# Nanobody mutations at the interface with an SH3 domain-binding glutamic acid-rich-like protein

The target was the SH3 domain-binding glutamic acid-rich-like protein from Sedentaria.

Target sequence: MVIKVYVSLVSGNVLMKVKQEHIRRILDVKKIPYEEIDLASPMCKEEKKFMQEKLKMAEEDLPALPPQIFKDKEHRGDYDGFFHALEAEELYSYLDIDVPKHEVEYIRKLESHRA

Starting nanobody, numbered sequentially along the chain: QVQLVQSGGGLVQAGGSLRLSCAASVRTFSPDFMGWYRQAPGKQRELVADIIKSGFAFYADSGKGRFTISRDNAKNTVYLQMNRLKPEDTAVYYCHAFWIRGGDGEAWGQGTQVTVSS

Computed backbone of the complex, before any changes:
Amino acid sequence: MVIKVYVSLVSGNVLMKVKQEHIRRILDVKKIPYEEIDLASPMCKEEKKFMQEKLKMAEEDLPALPPQIFKDKEHRGDYDGFFHALEAEELYSYLDIDVPKHEVEYIRKLESHRA
Amino acid sequence: QVQLVQSGGGLVQAGGSLRLSCAASVRTFSPDFMGWYRQAPGKQRELVADIIKSGFAFYADSGKGRFTISRDNAKNTVYLQMNRLKPEDTAVYYCHAFWIRGGDGEAWGQGTQVTVSS
Repeated sequence: MVIKVYVSLVSGNVLMKVKQEHIRRILDVKKIPYEEIDLASPMCKEEKKFMQEKLKMAEEDLPALPPQIFKDKEHRGDYDGFFHALEAEELYSYLDIDVPKHEVEYIRKLESHRA
Repeated sequence: QVQLVQSGGGLVQAGGSLRLSCAASVRTFSPDFMGWYRQAPGKQRELVADIIKSGFAFYADSGKGRFTISRDNAKNTVYLQMNRLKPEDTAVYYCHAFWIRGGDGEAWGQGTQVTVSS
């Protein structure tokens, strides 16, 4: 069970770079394991084909731009969905993963204090 | 047209403190996230800290425990409190803001020099 983030590291799109880096930072801080797949890499042709098929796109027609987030083979969304889930404190459900142990203890402390 | 106007910075002795401020010019929406980057001569620009609208903050290891980022959403302003400054913190510091609402967009501040003398 793995989170995959499909990116393009050679793109001239500055906004795409900002989004990709922000996802990376958030996943790193929250210690969520993930694999980064660079669609511009010649070694990632199978992963590119997978993304195109899953997003119902022809090989010449890629309307869904990186970054794109998958849990295993299930598309979770793009940066906008990821960020809004973070803002709403719903990131783990958005990614369909369990809350990491280090956050479980913190959350339990917060809930017991409110109660 | 969004402009980020930075203030603060300057020369300080090692162990000292500085507070950087950055205000986004008039816009209908607060930036979705704001942050600070820095760039020393001959080095790549690196993230120092960022903060989203709800207050969740990220700190790069270089300033963790010494730097505090905060924001005032009503004023579209982000602050970086830098304590226990080291000569290695010497750099030009840039404010950054990013908007998702109303179409993707980003803006950068003009940069402010922070110099920490030993």

Every structure and binding outcome described here was predicted by computation, and none was measured.

## CDR2 and the target surface around F83, E87 and K30

The first design carried I52L in the binder's CDR2, and the predicted outcome for engagement of the target was a large loss. I52 had rested against target F83, L86 and E87, whereas the leucine variant could not be placed on the target with confidence. Leucine matches isoleucine in size and hydrophobicity but branches one carbon farther from the backbone, which suggested that this site depended on side-chain shape. The starting nanobody remained the running best.

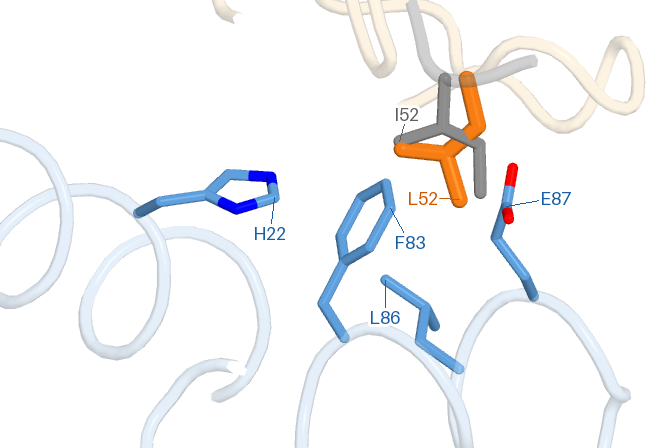
I52L beside target H22, F83, L86 and E87, with the old side chain in gray, the new one in orange and target residues in blue. In every panel, a dashed line is a polar contact in that particular model; a bond that most other predictions lack is treated as absent in the text.

With F56I swapped into CDR2, the nanobody was predicted to bind much like the running best. F56 had leaned on target K30, which the smaller isoleucine only grazed. Packing also disappeared between binder I52 and target E87, binder I100 and target D80, and binder D104 and target K19. Those contacts appeared dispensable in this pose, but the mutation brought no gain and was not kept.

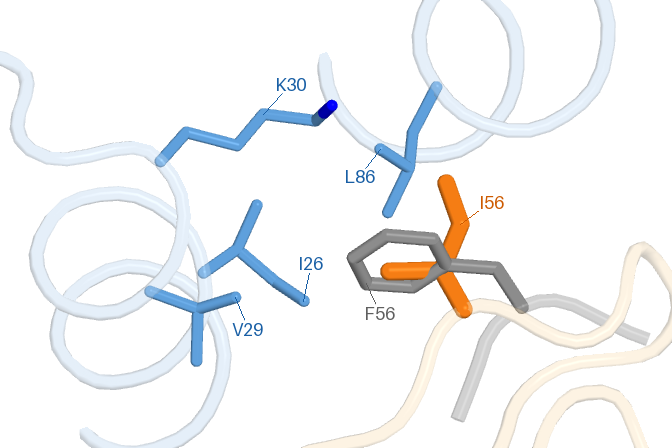
F56I with target I26, V29, K30 and L86.

## CDR3 near target L15 and K19, and CDR2 near target E87

The CDR3 mutation E106Q was predicted to lower affinity sharply. E106 had lain against target L15, and with glutamine no reliable binding pose emerged. The mutation removed a negative charge while nearly preserving shape, so charge may have mattered, although a contact with leucine did not explain why.

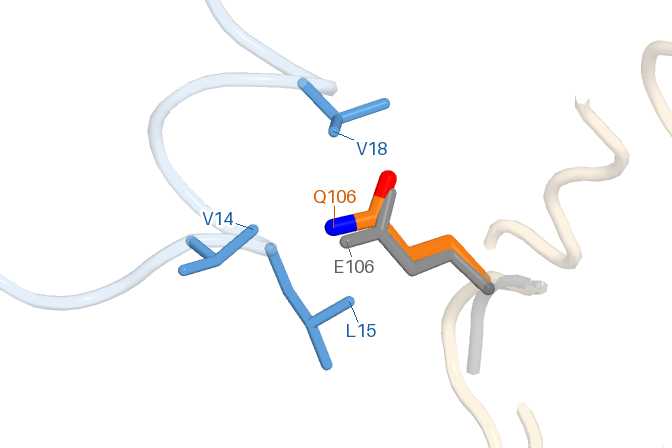
E106Q laid onto the earlier design's pose, with target V14, L15 and V18.

For predicted binding, K53H in CDR2 was very harmful. K53 had formed a backbone hydrogen bond with target E87, and the histidine variant had no dependable placement. A backbone bond need not require a particular side chain, so the cause was unclear; the ring may have disturbed the loop's conformation.

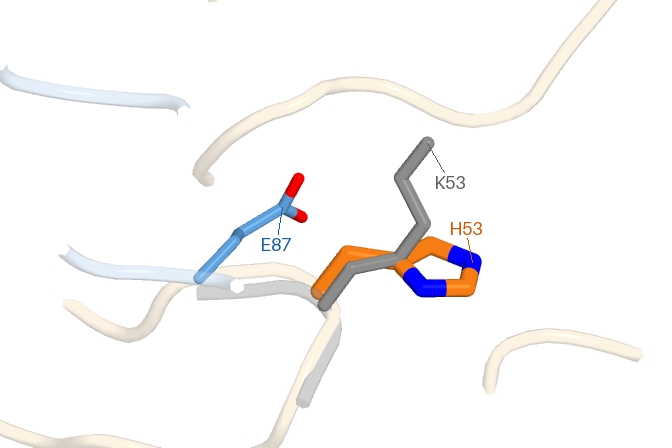
K53H next to target E87.

The computed call on I52H was much worse binding. The isoleucine's packing against target F83, L86 and E87 gave way to an uncertain complex. A flat, polar imidazole was probably a poor substitute for a branched hydrocarbon on this largely hydrophobic patch.

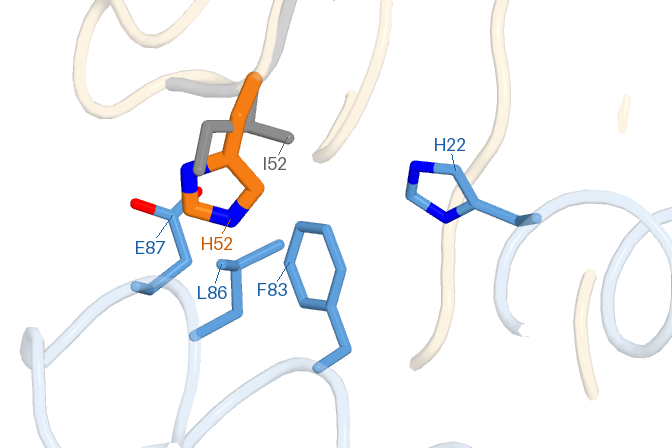
I52H laid onto the earlier design's pose, with target H22, F83, L86 and E87.

The binder carrying D104P in CDR3 fell far short of the running best in modelled binding. D104 had packed against target K19 and formed a salt bridge with it, despite lying near the like charge of target D80. With proline, no convincing pose was found. Proline both removed the charge and restricted the backbone, and either effect could have been responsible.

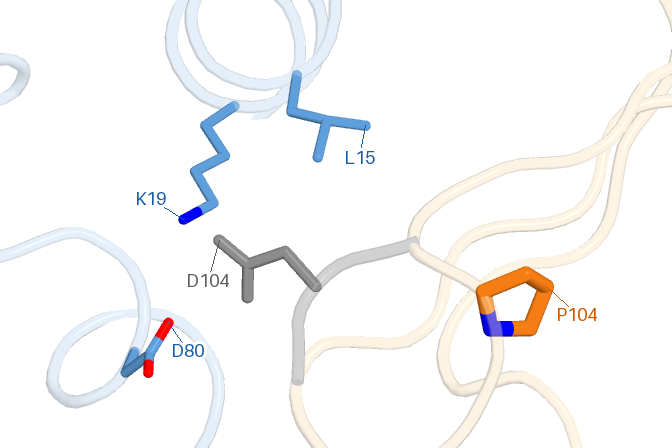
D104P laid onto the earlier design's pose, with target L15, K19 and D80.

The outcome of I100D, also in CDR3, was a large improvement in predicted engagement. I100 had packed against target Y79, D80 and F83. Aspartate traded that packing for a salt bridge with target K19, at the price of sitting near the negative charge of target D80.

The whole binder shifted as well. Its framework residue Y37 gained packing and a hydrogen bond with target R25, while binder D50 exchanged its salt bridge to R25 for a hydrogen bond to target H22. Binder K53 lost its backbone bond to target E87, and binder F56 left target K30. The gain plausibly came from the new charge pair together with this rearrangement, a reminder that one mutation can alter contacts across an interface. I100D was carried forward as the running best.

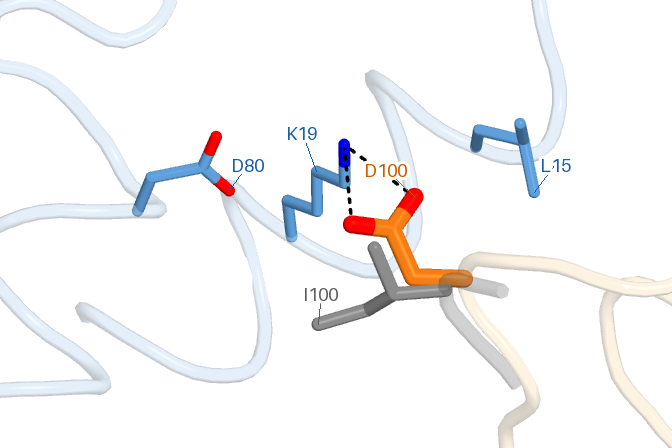
I100D with the old binder laid onto the new pose, showing target L15, K19 and D80.

## The target helix bearing V18, H22 and R25

Swapping F33W into CDR1 left the nanobody a weaker predicted binder than the new running best. In the shifted pose, F33 had packed only against target H22. Tryptophan reached target V18, H22 and F83 and made hydrogen bonds to H22 and Y79. The added contacts did not account for the decline, though the larger ring may have been awkward to accommodate.

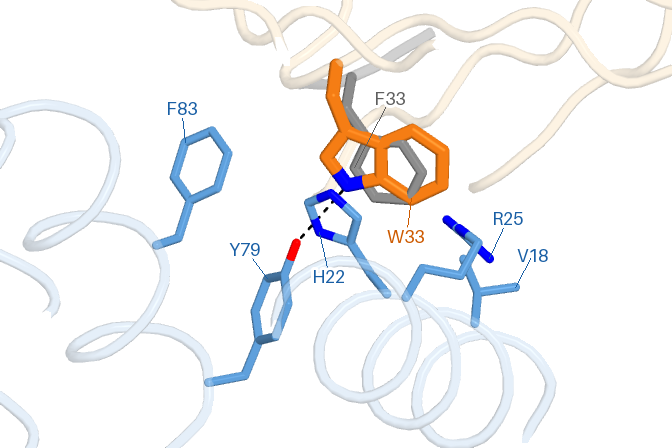
F33W among target V18, H22, R25, Y79 and F83.

F33L, at the same position, was classed as affinity-lowering in the predictions. Leucine still touched target H22, but binder Y37 lost its hold on target R25, and binder D50 switched from H22 back to its salt bridge with R25. Backbone hydrogen bonds from binder K53 and S54 to target E87 also returned, so the contacts resembled those of the starting design. With both a larger and a smaller residue faring worse, phenylalanine seemed the best fit of the three, and it stayed.

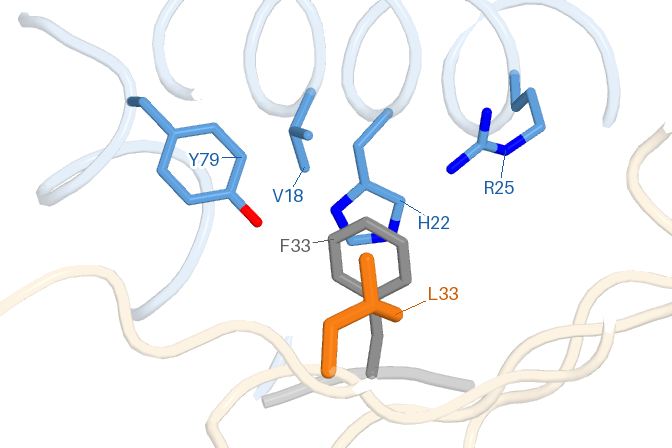
F33L among target V18, H22, R25 and Y79.

For modelled binding, F98Y in CDR3 was severely harmful. F98 had nestled against target L15, V18 and K19, yet one added hydroxyl left the binder without a trustworthy pose. The ring probably occupied a close, nonpolar site that offered the hydroxyl too little room or no hydrogen-bond partner.

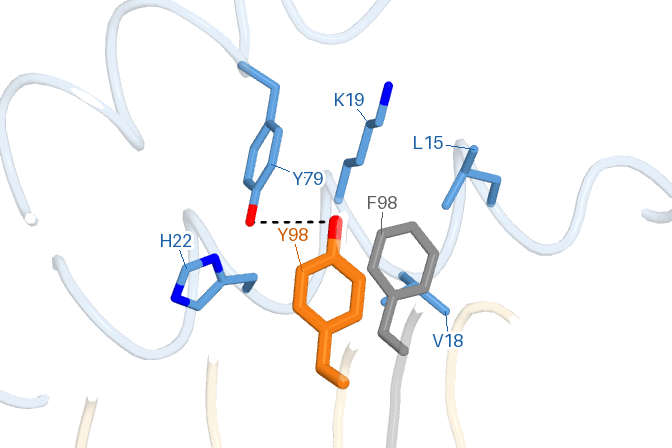
F98Y with target L15, V18, K19, H22 and Y79.

## CDR2 along target H22, V29 and L86

For D50S in CDR2, the predicted verdict was far worse binding. D50 had made a hydrogen bond to target H22, and the serine variant could not be positioned reliably. Serine can also form hydrogen bonds, but it is shorter and uncharged, so it may have lacked the reach or the charge needed here.

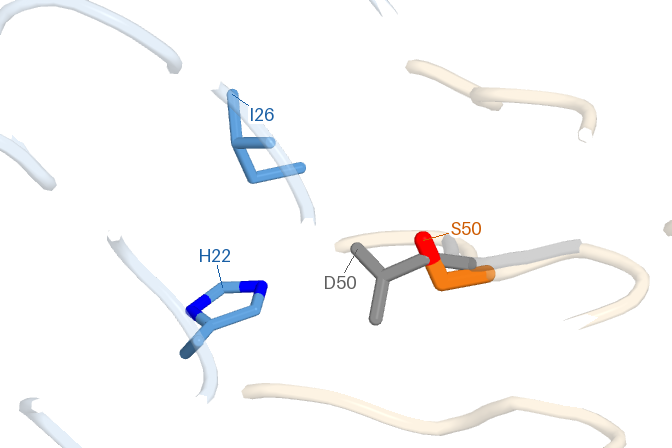
D50S laid onto the earlier design's pose, with target H22 and I26.

The design carrying Y59F in CDR2 was predicted to underperform the running best by a wide margin. Y59 had only brushed target V29, and phenylalanine made no consistent contact with the target. So faint a contact did not explain so large a loss. One possibility was that the tyrosine hydroxyl supported the nanobody's own structure.

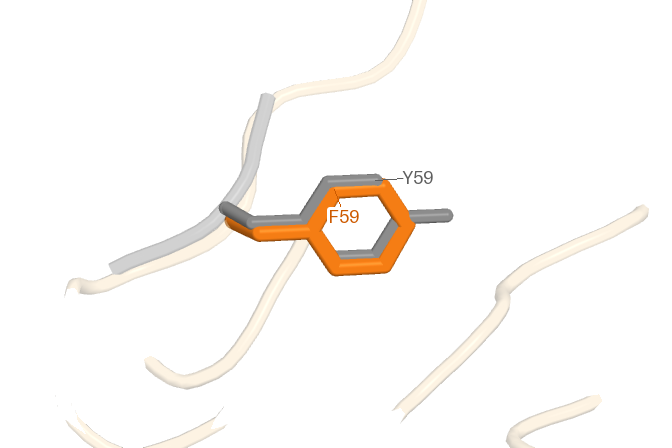
Y59F with the old binder laid onto the new pose and no target residue close enough to be drawn.

The computed outcome of I52E was a large loss of engagement. I52 had kept its contacts with target F83, L86 and E87 through the shift, but with glutamate the complex became uncertain. A carboxylate would be costly to bury there and could be repelled by target E87. Since leucine and histidine had also failed in the starting design, the position appeared to need isoleucine's shape as well as its hydrophobicity.

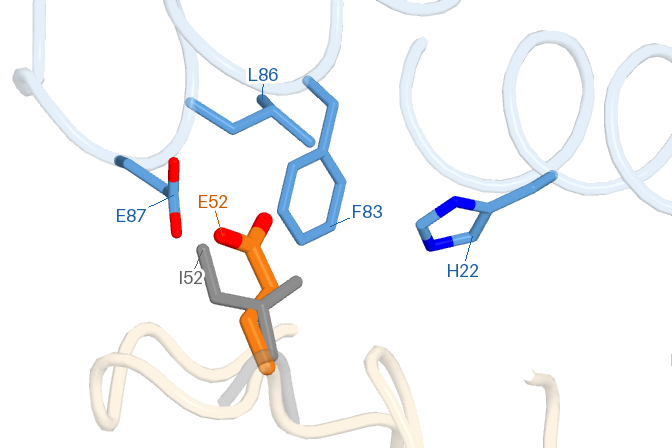
I52E laid onto the earlier design's pose, with target H22, F83, L86 and E87.

With D50T swapped in, the nanobody ended up a far weaker binder in the prediction. The aspartate that had bonded to target H22 was gone, and no credible pose remained. Threonine did not rescue what serine had lost, supporting the inference that a small hydroxyl side chain could not replace this carboxylate.

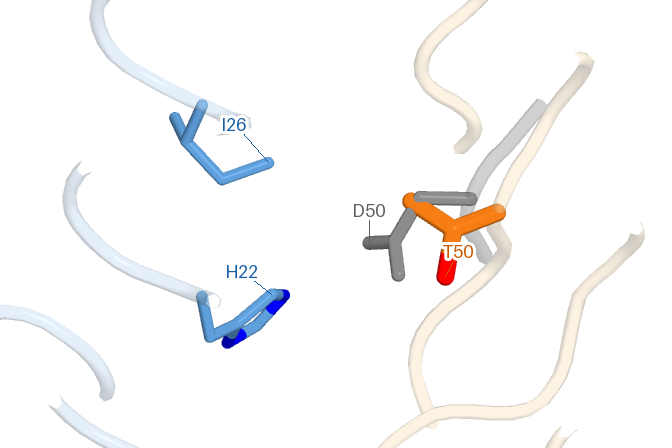
D50T laid onto the earlier design's pose, with target H22 and I26.

## CDR3 beside target V14 and V18, and CDR2 beside target E89

The CDR3 mutation G105A was predicted to be roughly affinity-preserving. G105 had made only glancing contact with target L15, whereas alanine packed against both V14 and L15. There seemed to be room for a methyl group on this hydrophobic surface but little to gain from it, and glycine was retained.

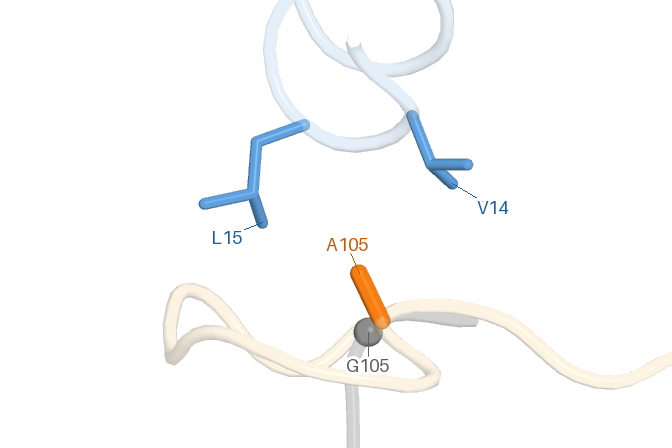
G105A beside target V14 and L15.

For expected binding, H96I at the base of CDR3 was highly damaging. H96 had lain just within reach of target V18 and R25, and the isoleucine variant had no well-defined placement. Those light contacts offered little explanation. The histidine may instead have helped to organize the loop or neighboring binder side chains.

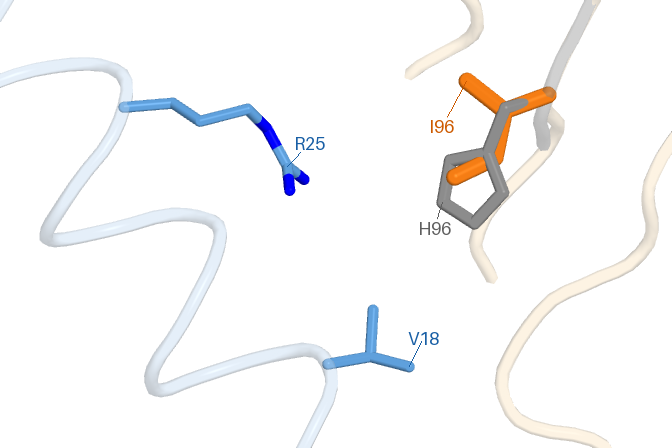
H96I laid onto the earlier design's pose, with target V18 and R25.

F56I was then made in the running best, which carried I100D, and the call was better predicted binding. In this pose F56 had packed against target E89, while isoleucine touched both E87 and E89. The compact side chain may have fitted more closely against the nonpolar stems of the two glutamates. The same mutation had made little difference when position 56 faced target K30, so its value apparently depended on the pose that came with I100D. F56I was kept.

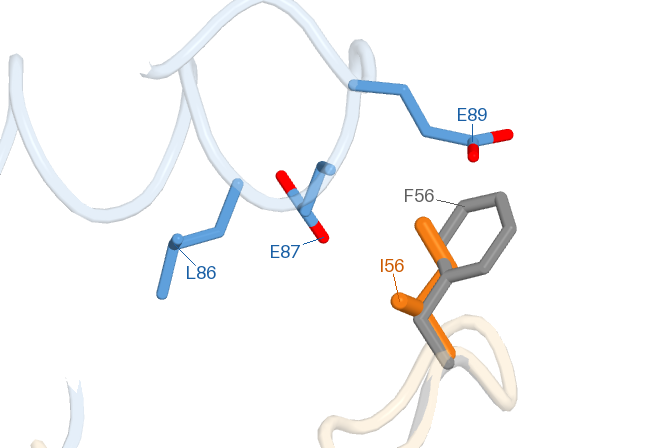
F56I with target L86, E87 and E89.

## The interface as a whole

The best design overall combined I100D and F56I. It was predicted to bind far better than the starting nanobody, although its modelled interface was only moderately confident.

Final sequence: QVQLVQSGGGLVQAGGSLRLSCAASVRTFSPDFMGWYRQAPGKQRELVADIIKSGIAFYADSGKGRFTISRDNAKNTVYLQMNRLKPEDTAVYYCHAFWDRGGDGEAWGQGTQVTVSS

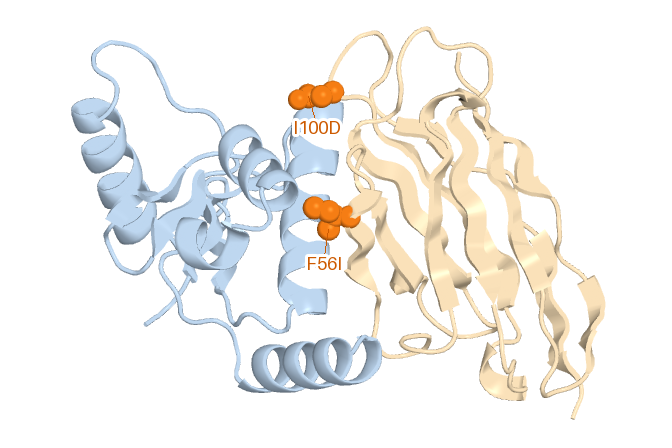
The whole final complex, with the target in pale blue, the binder in pale orange and the side chains changed by F56I and I100D as orange spheres.

Along the target's helix from L15 to R25, the predictions favored a mix of aromatic packing and well-placed acidic groups. They preferred aspartate at binder position 100 to pair with target K19, and aspartate at 50 to hydrogen-bond with target H22. Phenylalanine was favored at binder position 98, against target L15, V18 and K19, and at 33, against target H22. The framework also took part, with Y37 and L47 meeting target R25 and D61 forming a salt bridge with target K31, though none of the three was varied.

On the target surface from F83 to E89, the predictions favored compact, branched hydrophobic side chains: isoleucine at binder position 52 and, once D100 was present, at 56.

They disfavored every replacement tried for binder I52, a larger or smaller residue at 33, a hydroxyl on the ring at 98, and the neutral substitutes tried for D50, D104 and E106. They also favored keeping binder K53, Y59 and H96, despite their modest contacts. Extra contacts alone did not ensure better predicted binding, and conservative-looking mutations were among the most costly.